# Minibinder substitutions against a response regulator receiver protein

The target is a response regulator receiver protein from Candidatus Koribacter versatilis.

Target sequence: MCNRTNDQQNAASGRKIRVVLVDDFKAFRDFAAGALSAEAEIEVVAQAASGREGIEAVCAHMPDLVVLDIGLPDLCGIDVAHVVRKSAPQTRIVFLTQMSTPEVIAAAMETGAMAYVVKQNAHSDFLRAVRAALAGEQFVSNTLD

Starting binder: MRNYEDFTKEEKREFDSLQRHVEYANIYLRILKDVMKEYPDDKPLLARYLKNGETALELLKEALKKLKKFQ

Computed backbone of the complex, before any changes:
């Protein structure tokens, strides 16, 4: 499905971890970008406001990580995650979403996502989840509140 | 006013998206309140969260306006 590779790097610039953000609510995209900006080694290379745009951005950029909302205007984010896993298997998936039921969390993690962050706890959980995902470890927000 | 089950498939998608945006704005404003309480002196952090809060309010206003057609 994806025809592009992430093979163009400037050796003099060093390597950054490349992230795509997918969320149709700009304030949460801005939240995620702002949080990631504190990490010198991380770069947001694209943002998307729909599931289709998200898939296109992942295919075009082949990022190290995609931050993905489940509630998107055109597709369920879990379905987007399945496409990403097939088309860009090296891209790690971090969900950032308001949905918090055990059934949704289980379905999301069955995609092979590394992390599940509830938006309600994002200010404390998001960077921890991103760091865990990049380390190959799972993170799931506490949803008991 | 019509019931949700009477909406077309397109109307249901739009209504659900607008309801999500109302909820997202609510969530963001709660985060802003918590950050202001926890980091009252971190001016760069607060400026960023306040700017994002203005964006969330603009999006909320847009959603509420569009929701009127479903009343």
């Amino acid at each position: 499905m994806c025809n592009r590779t992430n093979d163009q790097q400037n050796a003099a610039s060093g390597r950054k971890i490349r992230v795509v953000l997918v969320d149709d609510f700009k304030a949460f995209r801005d939240f995620a970008a702002g949080a990631l900006s504190a990490e010198a080694e991380i770069e947001v290379v694209a943002q998307a406001a729909s599931g289709r745009e998200g898939i296109e951005a992942v295919c075009a950029h082949m990022p190290d990580l995609v931050v993905l909302d489940i509630g998107l205007p055109d597709l369920c984010g879990i379905d987007v995650a399945h496409v990403v896993r097939k088309s860009a298997p090296q891209t790690r998936i971090v969900f950032l979403t308001q949905m918090s039921t055990p059934e949704v969390i289980a379905a999301a993690m069955e995609t092979g996502a590394m992390a599940y962050v509830v938006k309600q706890n994002a200010h404390s959980d998001f960077l921890r989840a991103v760091r865990a995902a990049l380390a190959g470890e799972q993170f799931v927000s506490n949803t008991l509140d | 006013m019509r019931n949700y089950e009477d909406f077309t498939k397109e109307e249901k998608r739009e209504f659900d998206s607008l309801q999500r945006h109302v909820e997202y704005a609510n969530i963001y404003l709660r985060i802003l309140k918590d950050v202001m309480k926890e980091y009252p002196d971190d001016k760069p952090l607060l400026a960023r969260y306040l700017k994002n809060g203005e964006t969330a309010l603009e999006l909320l206003k847009e959603a509420l306006k569009k929701l009127k057609k479903f009343q």

None of these binders has been made or tested, so all structures and binding effects are computed predictions.

## The two binder helices

The first mutant combines R20P, Y28Q and E38F, and its predicted binding is greatly reduced. The model finds no reliable placement for it. In the starting binder, helix 1 uses R20 to form a salt bridge with target D24 and a hydrogen bond to the backbone of target G71. Binder Y28 rests on target F28, while E38 only grazes target H123. Proline removes the arginine's reach and tends to disrupt a helix, but the substitutions cannot be judged separately.

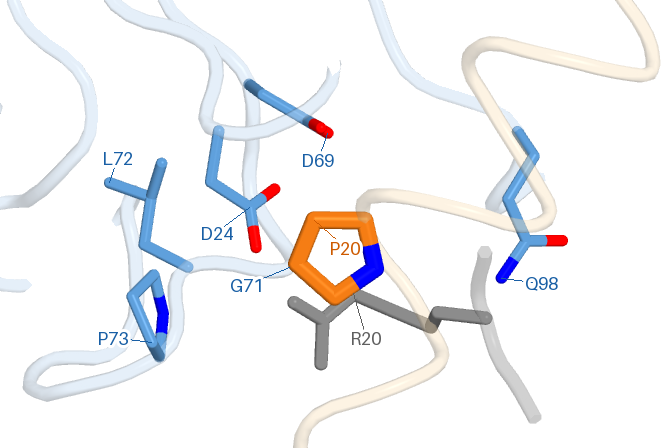
R20P overlaid on the parent pose near target D24, G71 and L72, with the old side chain gray, the new one orange and target residues blue. In every panel, a dashed line is a polar contact in that particular model; some don't hold up in repeat predictions, and the text doesn't count them.

I31V, D34Y and Y49R together rank far worse, also without a dependable pose. In the parent sequence, I31 lies against target F28 and H123, D34 hardly reaches H123, and Y49 on helix 2 covers target F31. Shortening one nonpolar side chain and replacing a ring with a charge may leave this aromatic surface poorly covered.

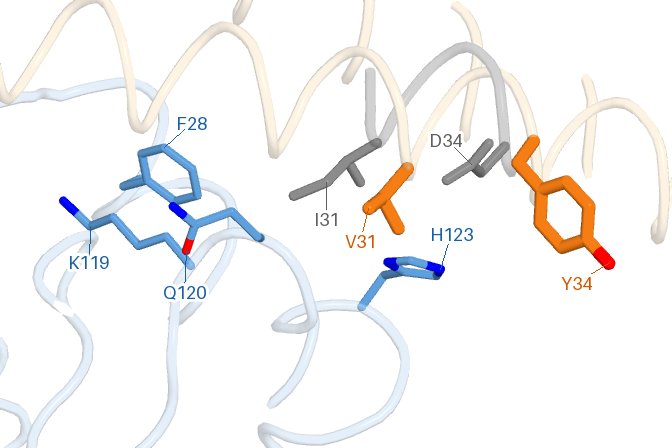
I31V and D34Y overlaid on the parent pose near target F28 and H123.

N52L alone is predicted to be very harmful. Binder N52 sits on helix 2 against target D30, and with leucine the complex is no longer modelled with confidence. That modest contact does not explain so large an effect.

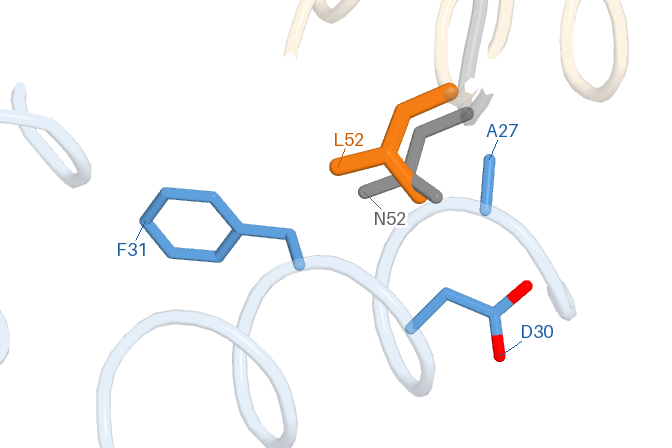
N52L with target A27, D30 and F31.

With R20V, the binder is much less likely to bind, by the model, and has no trustworthy pose. Arginine extends to target D24 and lies along the loop at G71 and L72. Valine is short, cannot hydrogen bond through its side chain and is less suited to a helix, so it probably leaves this loop unengaged.

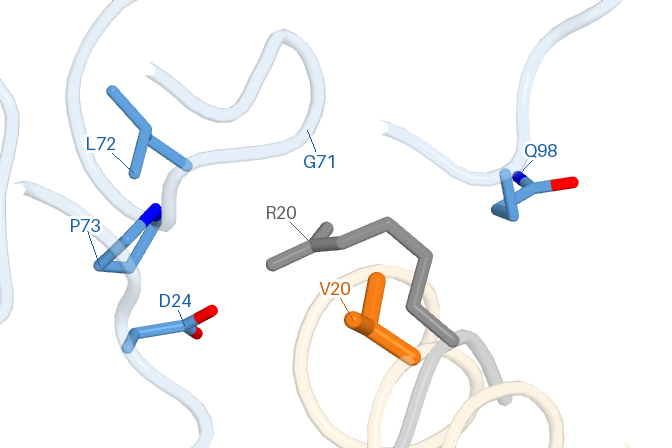
R20V overlaid on the parent pose near target D24, G71 and L72.

## Along target F25, F28 and F31

I31M is predicted to be helpful. Isoleucine touches target F28 and H123, whereas methionine keeps H123 and meets target F31 and A122. Its longer, unbranched side chain can probably bend into the space among these residues. M31 becomes part of the parent sequence.

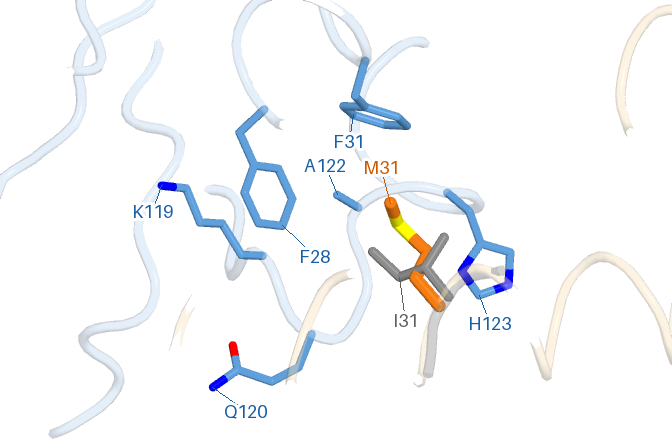
I31M with target F28, F31, A122 and H123.

H21R makes the modelled interaction much weaker. Binder H21 hydrogen bonds to target D24 and sits against both D24 and F25. Arginine might seem a good partner for an aspartate, but here it loses D24 and only brushes F25. A new contact between binder A25 and target F25 does not compensate. The site appears to suit a compact ring that offers a hydrogen bond at close range.

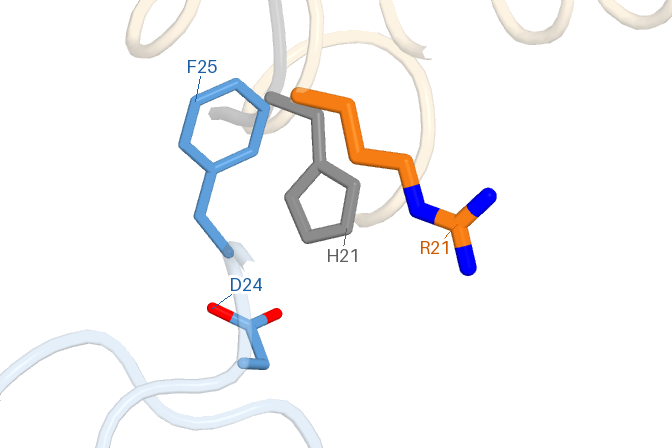
H21R with target D24 and F25.

For Y24E, Y28F and A56F together, predicted binding is sharply reduced, and the placement is uncertain. In the parent sequence, Y24 nestles among target F25, F28, Q98 and K119 and hydrogen bonds to D69. Binder Y28 meets target F28, and A56 starts out against target F25. Losing the ring at 24 or crowding the interface at 56 could be responsible, but neither is isolated.

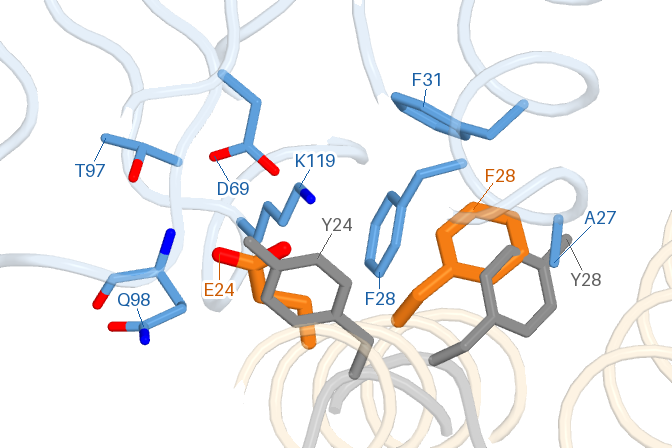
Y24E and Y28F overlaid on the parent pose near target F28, F31, D69 and K119.

N52Y ranks far worse and yields no credible complex. It replaces the small amide beside target D30 with a large ring. Since leucine also fares badly, the position may be sensitive to side-chain shape.

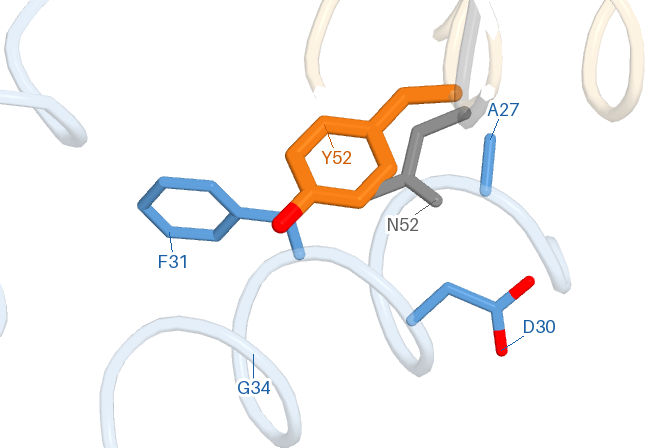
N52Y overlaid on the parent pose near target A27, D30 and F31.

## Helix 1, from target H123 to K119

The modelled interaction gets weaker with E38Y. Binder E38 is at the rim, just within reach of target H123, and tyrosine makes no lasting contact at all. Binder Y24 also loses its close fit against target D69. The ring gains nothing here, though these small shifts do not clearly account for the decline.

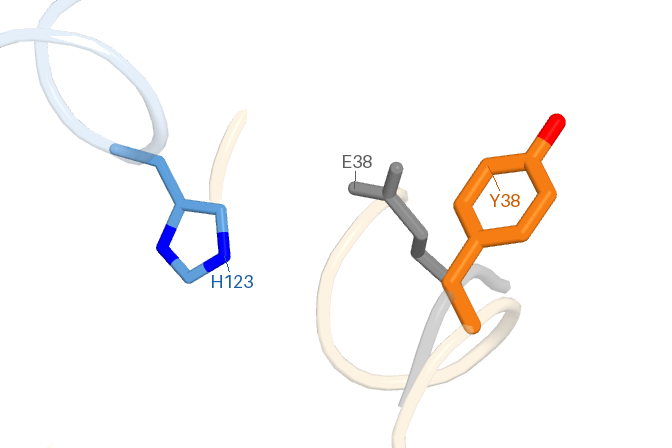
E38Y with target H123.

Y24W is predicted to be strongly harmful, and the model cannot settle on a pose. Tryptophan lacks the hydroxyl that tyrosine offers target D69. It is also wider, and may be too bulky for the site enclosed by target F25, F28, Q98 and K119.

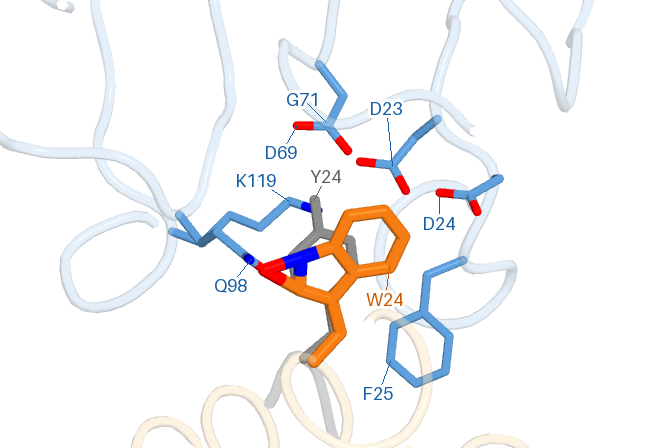
Y24W with target F25, D69, Q98 and K119.

I27R leaves the binder far less likely to bind, by the model, with no dependable placement. Binder I27 fits against target F28, K119 and Q120. Arginine would put a positive charge near the lysine and give up a compact nonpolar shape, either of which could hurt.

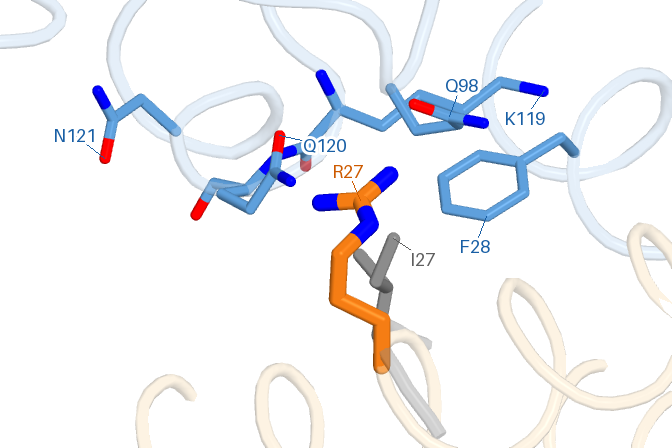
I27R overlaid on the parent pose near target F28, K119 and Q120.

Predicted binding is improved by Y28L. Tyrosine touches only target F28, but leucine settles among target F25, A27, F28 and F31. Binder A25 now meets target F25, and binder N52 trades target D30 for F31 and a hydrogen bond to the A27 backbone. Binder T55 leaves target K26, and Y24 fits less closely against target D69. The smaller side chain seems to let the helices reseat on the aromatic patch. L28 joins M31 in the parent sequence.

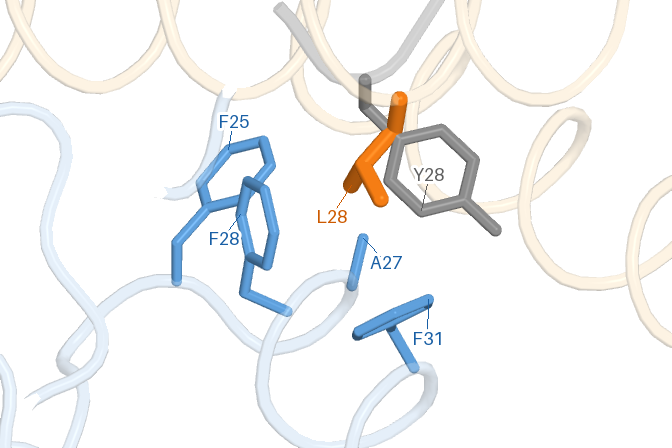
Y28L with target F25, A27, F28 and F31.

I27F ranks far worse, with no reliable pose. Phenylalanine keeps position 27 nonpolar, so the arginine result may involve more than charge. The space between target F28, K119 and Q120 probably accommodates isoleucine better than either larger residue.

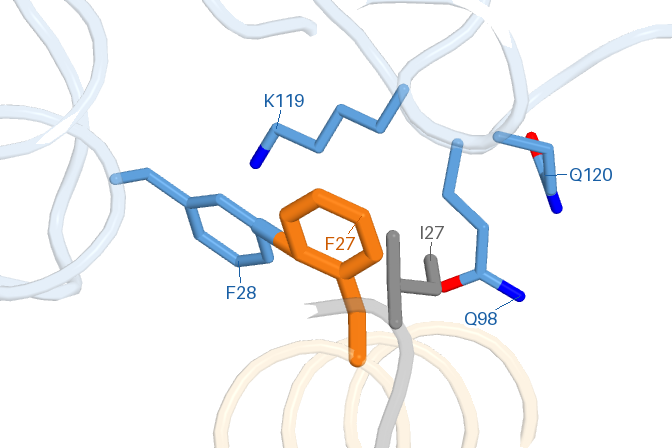
I27F with target F28, K119 and Q120.

## The polar site around target Q98 and the flank on helix 2

With S17Q, Y24D and N52I together, the modelled interaction gets stronger. Binder S17 scarcely reaches the target, while the longer Q17 hydrogen bonds to target D24. The binder's new D24 gives up the tyrosine's hydrogen bond to target D69, but forms a salt bridge with K119 and a hydrogen bond to Q98, still touching F25 and F28. These bonds may offset its closeness to the like charges of target D23 and D69.

On helix 2, I52 lies against target D30 and F31 and loses the asparagine's hydrogen bond to A27. Binder R20 gives up its salt bridge with target D24 but gains contact with Q98, including a backbone hydrogen bond, and binder E23 also reaches Q98. No single substitution can take the credit, and isoleucine enters a different background from the one in which leucine was tried. All three are carried into the parent sequence.

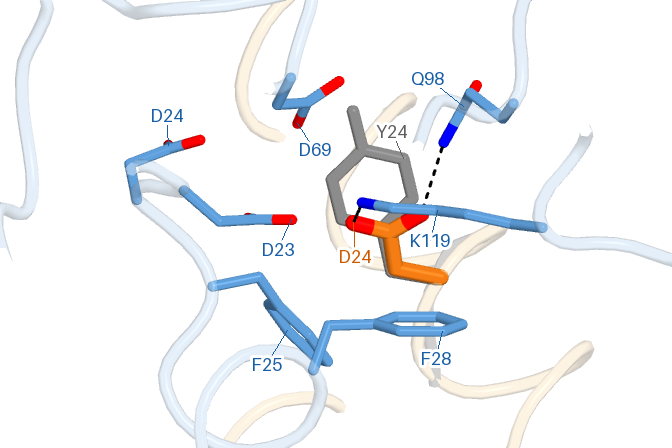
Y24D with target D23, F25, F28, D69, Q98 and K119.

R48L is predicted to be harmless, with no real gain. Arginine and leucine both rest on target G34, which suggests that this edge contact needs only some hydrocarbon surface. The parent sequence keeps R48.

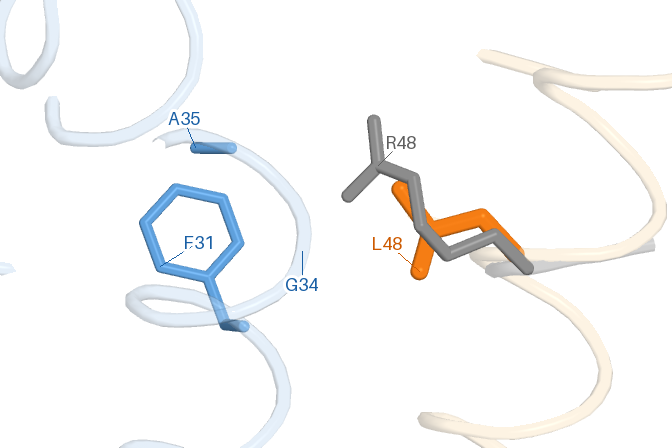
R48L with target F31, G34 and A35.

For E23R, predicted binding is essentially unchanged. Glutamate lies against target Q98, and arginine keeps that contact and adds a hydrogen bond. Such a bond may be worth little where water can compete for it. E23 stays.

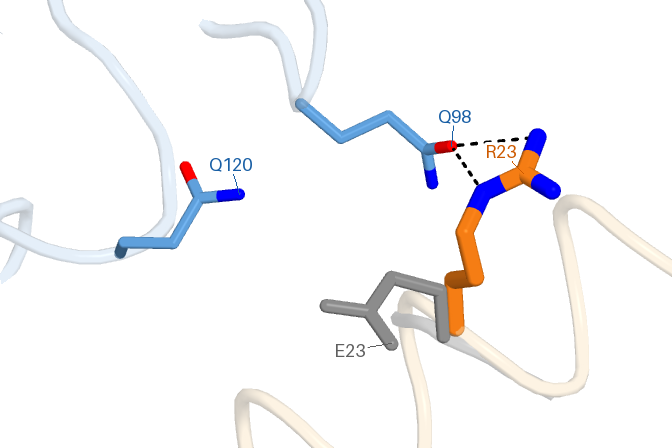
E23R with target Q98 and Q120.

The mutant carrying D24Y, I27S and T55H is much less likely to bind, by the model, and cannot be placed with confidence. It removes the salt bridge to target K119, shrinks the side chain against target F28 and Q120, and puts a ring where T55 meets target A27. Tyrosine at 24 is compatible with the earlier parents, so the other substitutions or the changed background may be responsible.

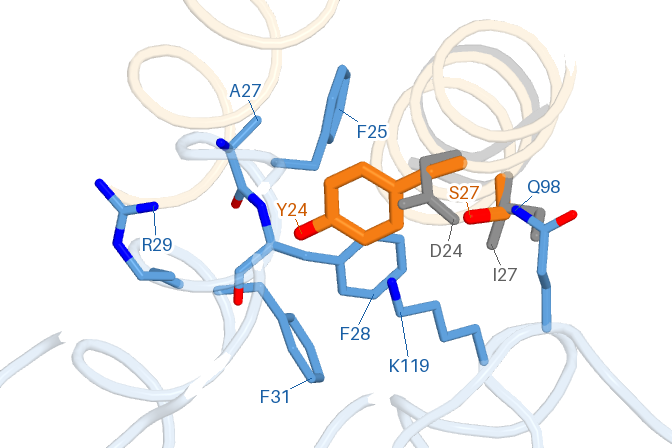
D24Y and I27S overlaid on the parent pose near target F28, Q98 and K119.

The reversion L28Y ranks about the same as the parent sequence. Tyrosine touches target F28 and F31 but loses leucine's contacts with F25 and A27. Meanwhile, binder I27 gains target Q98, M31 gains A122 and I52 gains A27. These adjustments may compensate, and leucine's earlier advantage appears to depend on its neighbours. L28 is retained.

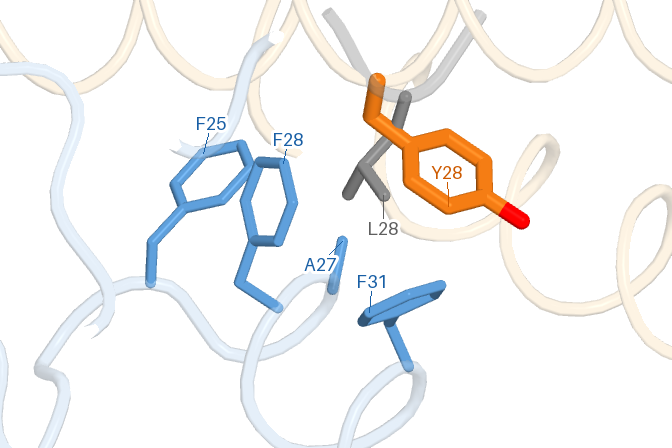
L28Y with target F25, A27, F28 and F31.

## What the target wants from a binder

The best design carries S17Q, Y24D, Y28L, I31M and N52I. It ranks far better than the starting binder, and its interface is modelled with confidence.

Final binder: MRNYEDFTKEEKREFDQLQRHVEDANILLRMLKDVMKEYPDDKPLLARYLKIGETALELLKEALKKLKKFQ

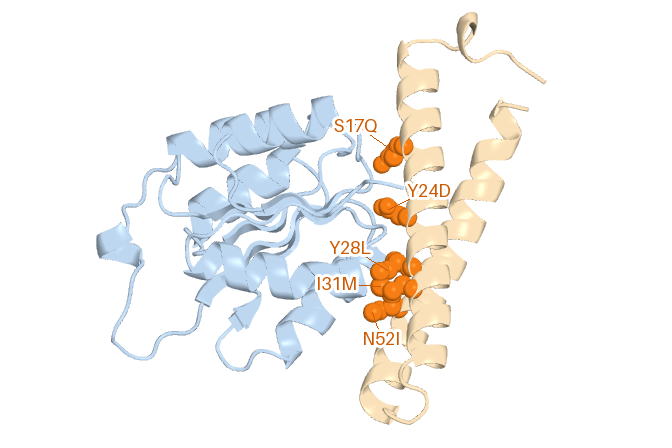
The final complex, with the target pale blue, the binder pale orange and the side chains that differ from the start as orange spheres.

The predictions favor moderately sized nonpolar side chains over target F25, F28 and F31. Helix 1 supplies isoleucine at 27, leucine at 28 and methionine at 31, which also reaches target H123. Tyrosine serves about equally well at 28 in the final background. From helix 2, Y49 and I52 cover target F31, Y49 hydrogen bonds to H123, and L59 meets F25.

Beside that patch, the model favors polar groups of the right length: binder R20 reaching target G71 and Q98, and binder H21 bonding to target D24. It also favors Q17 toward target D24 and an aspartate at binder position 24 toward K119 and Q98, though these are supported only as a set with I52. Binder positions 23 and 48 accept the changes in charge tried there, without predicted benefit.

The substitutions that the predictions argue against are valine at 20, arginine at 21, tryptophan at 24, arginine or phenylalanine at 27, and tyrosine at 38. Leucine and tyrosine at 52 are also disfavored in the backgrounds tried. Fit appears to matter more than added bulk or charge, and a substitution needs judging again once its neighbours change.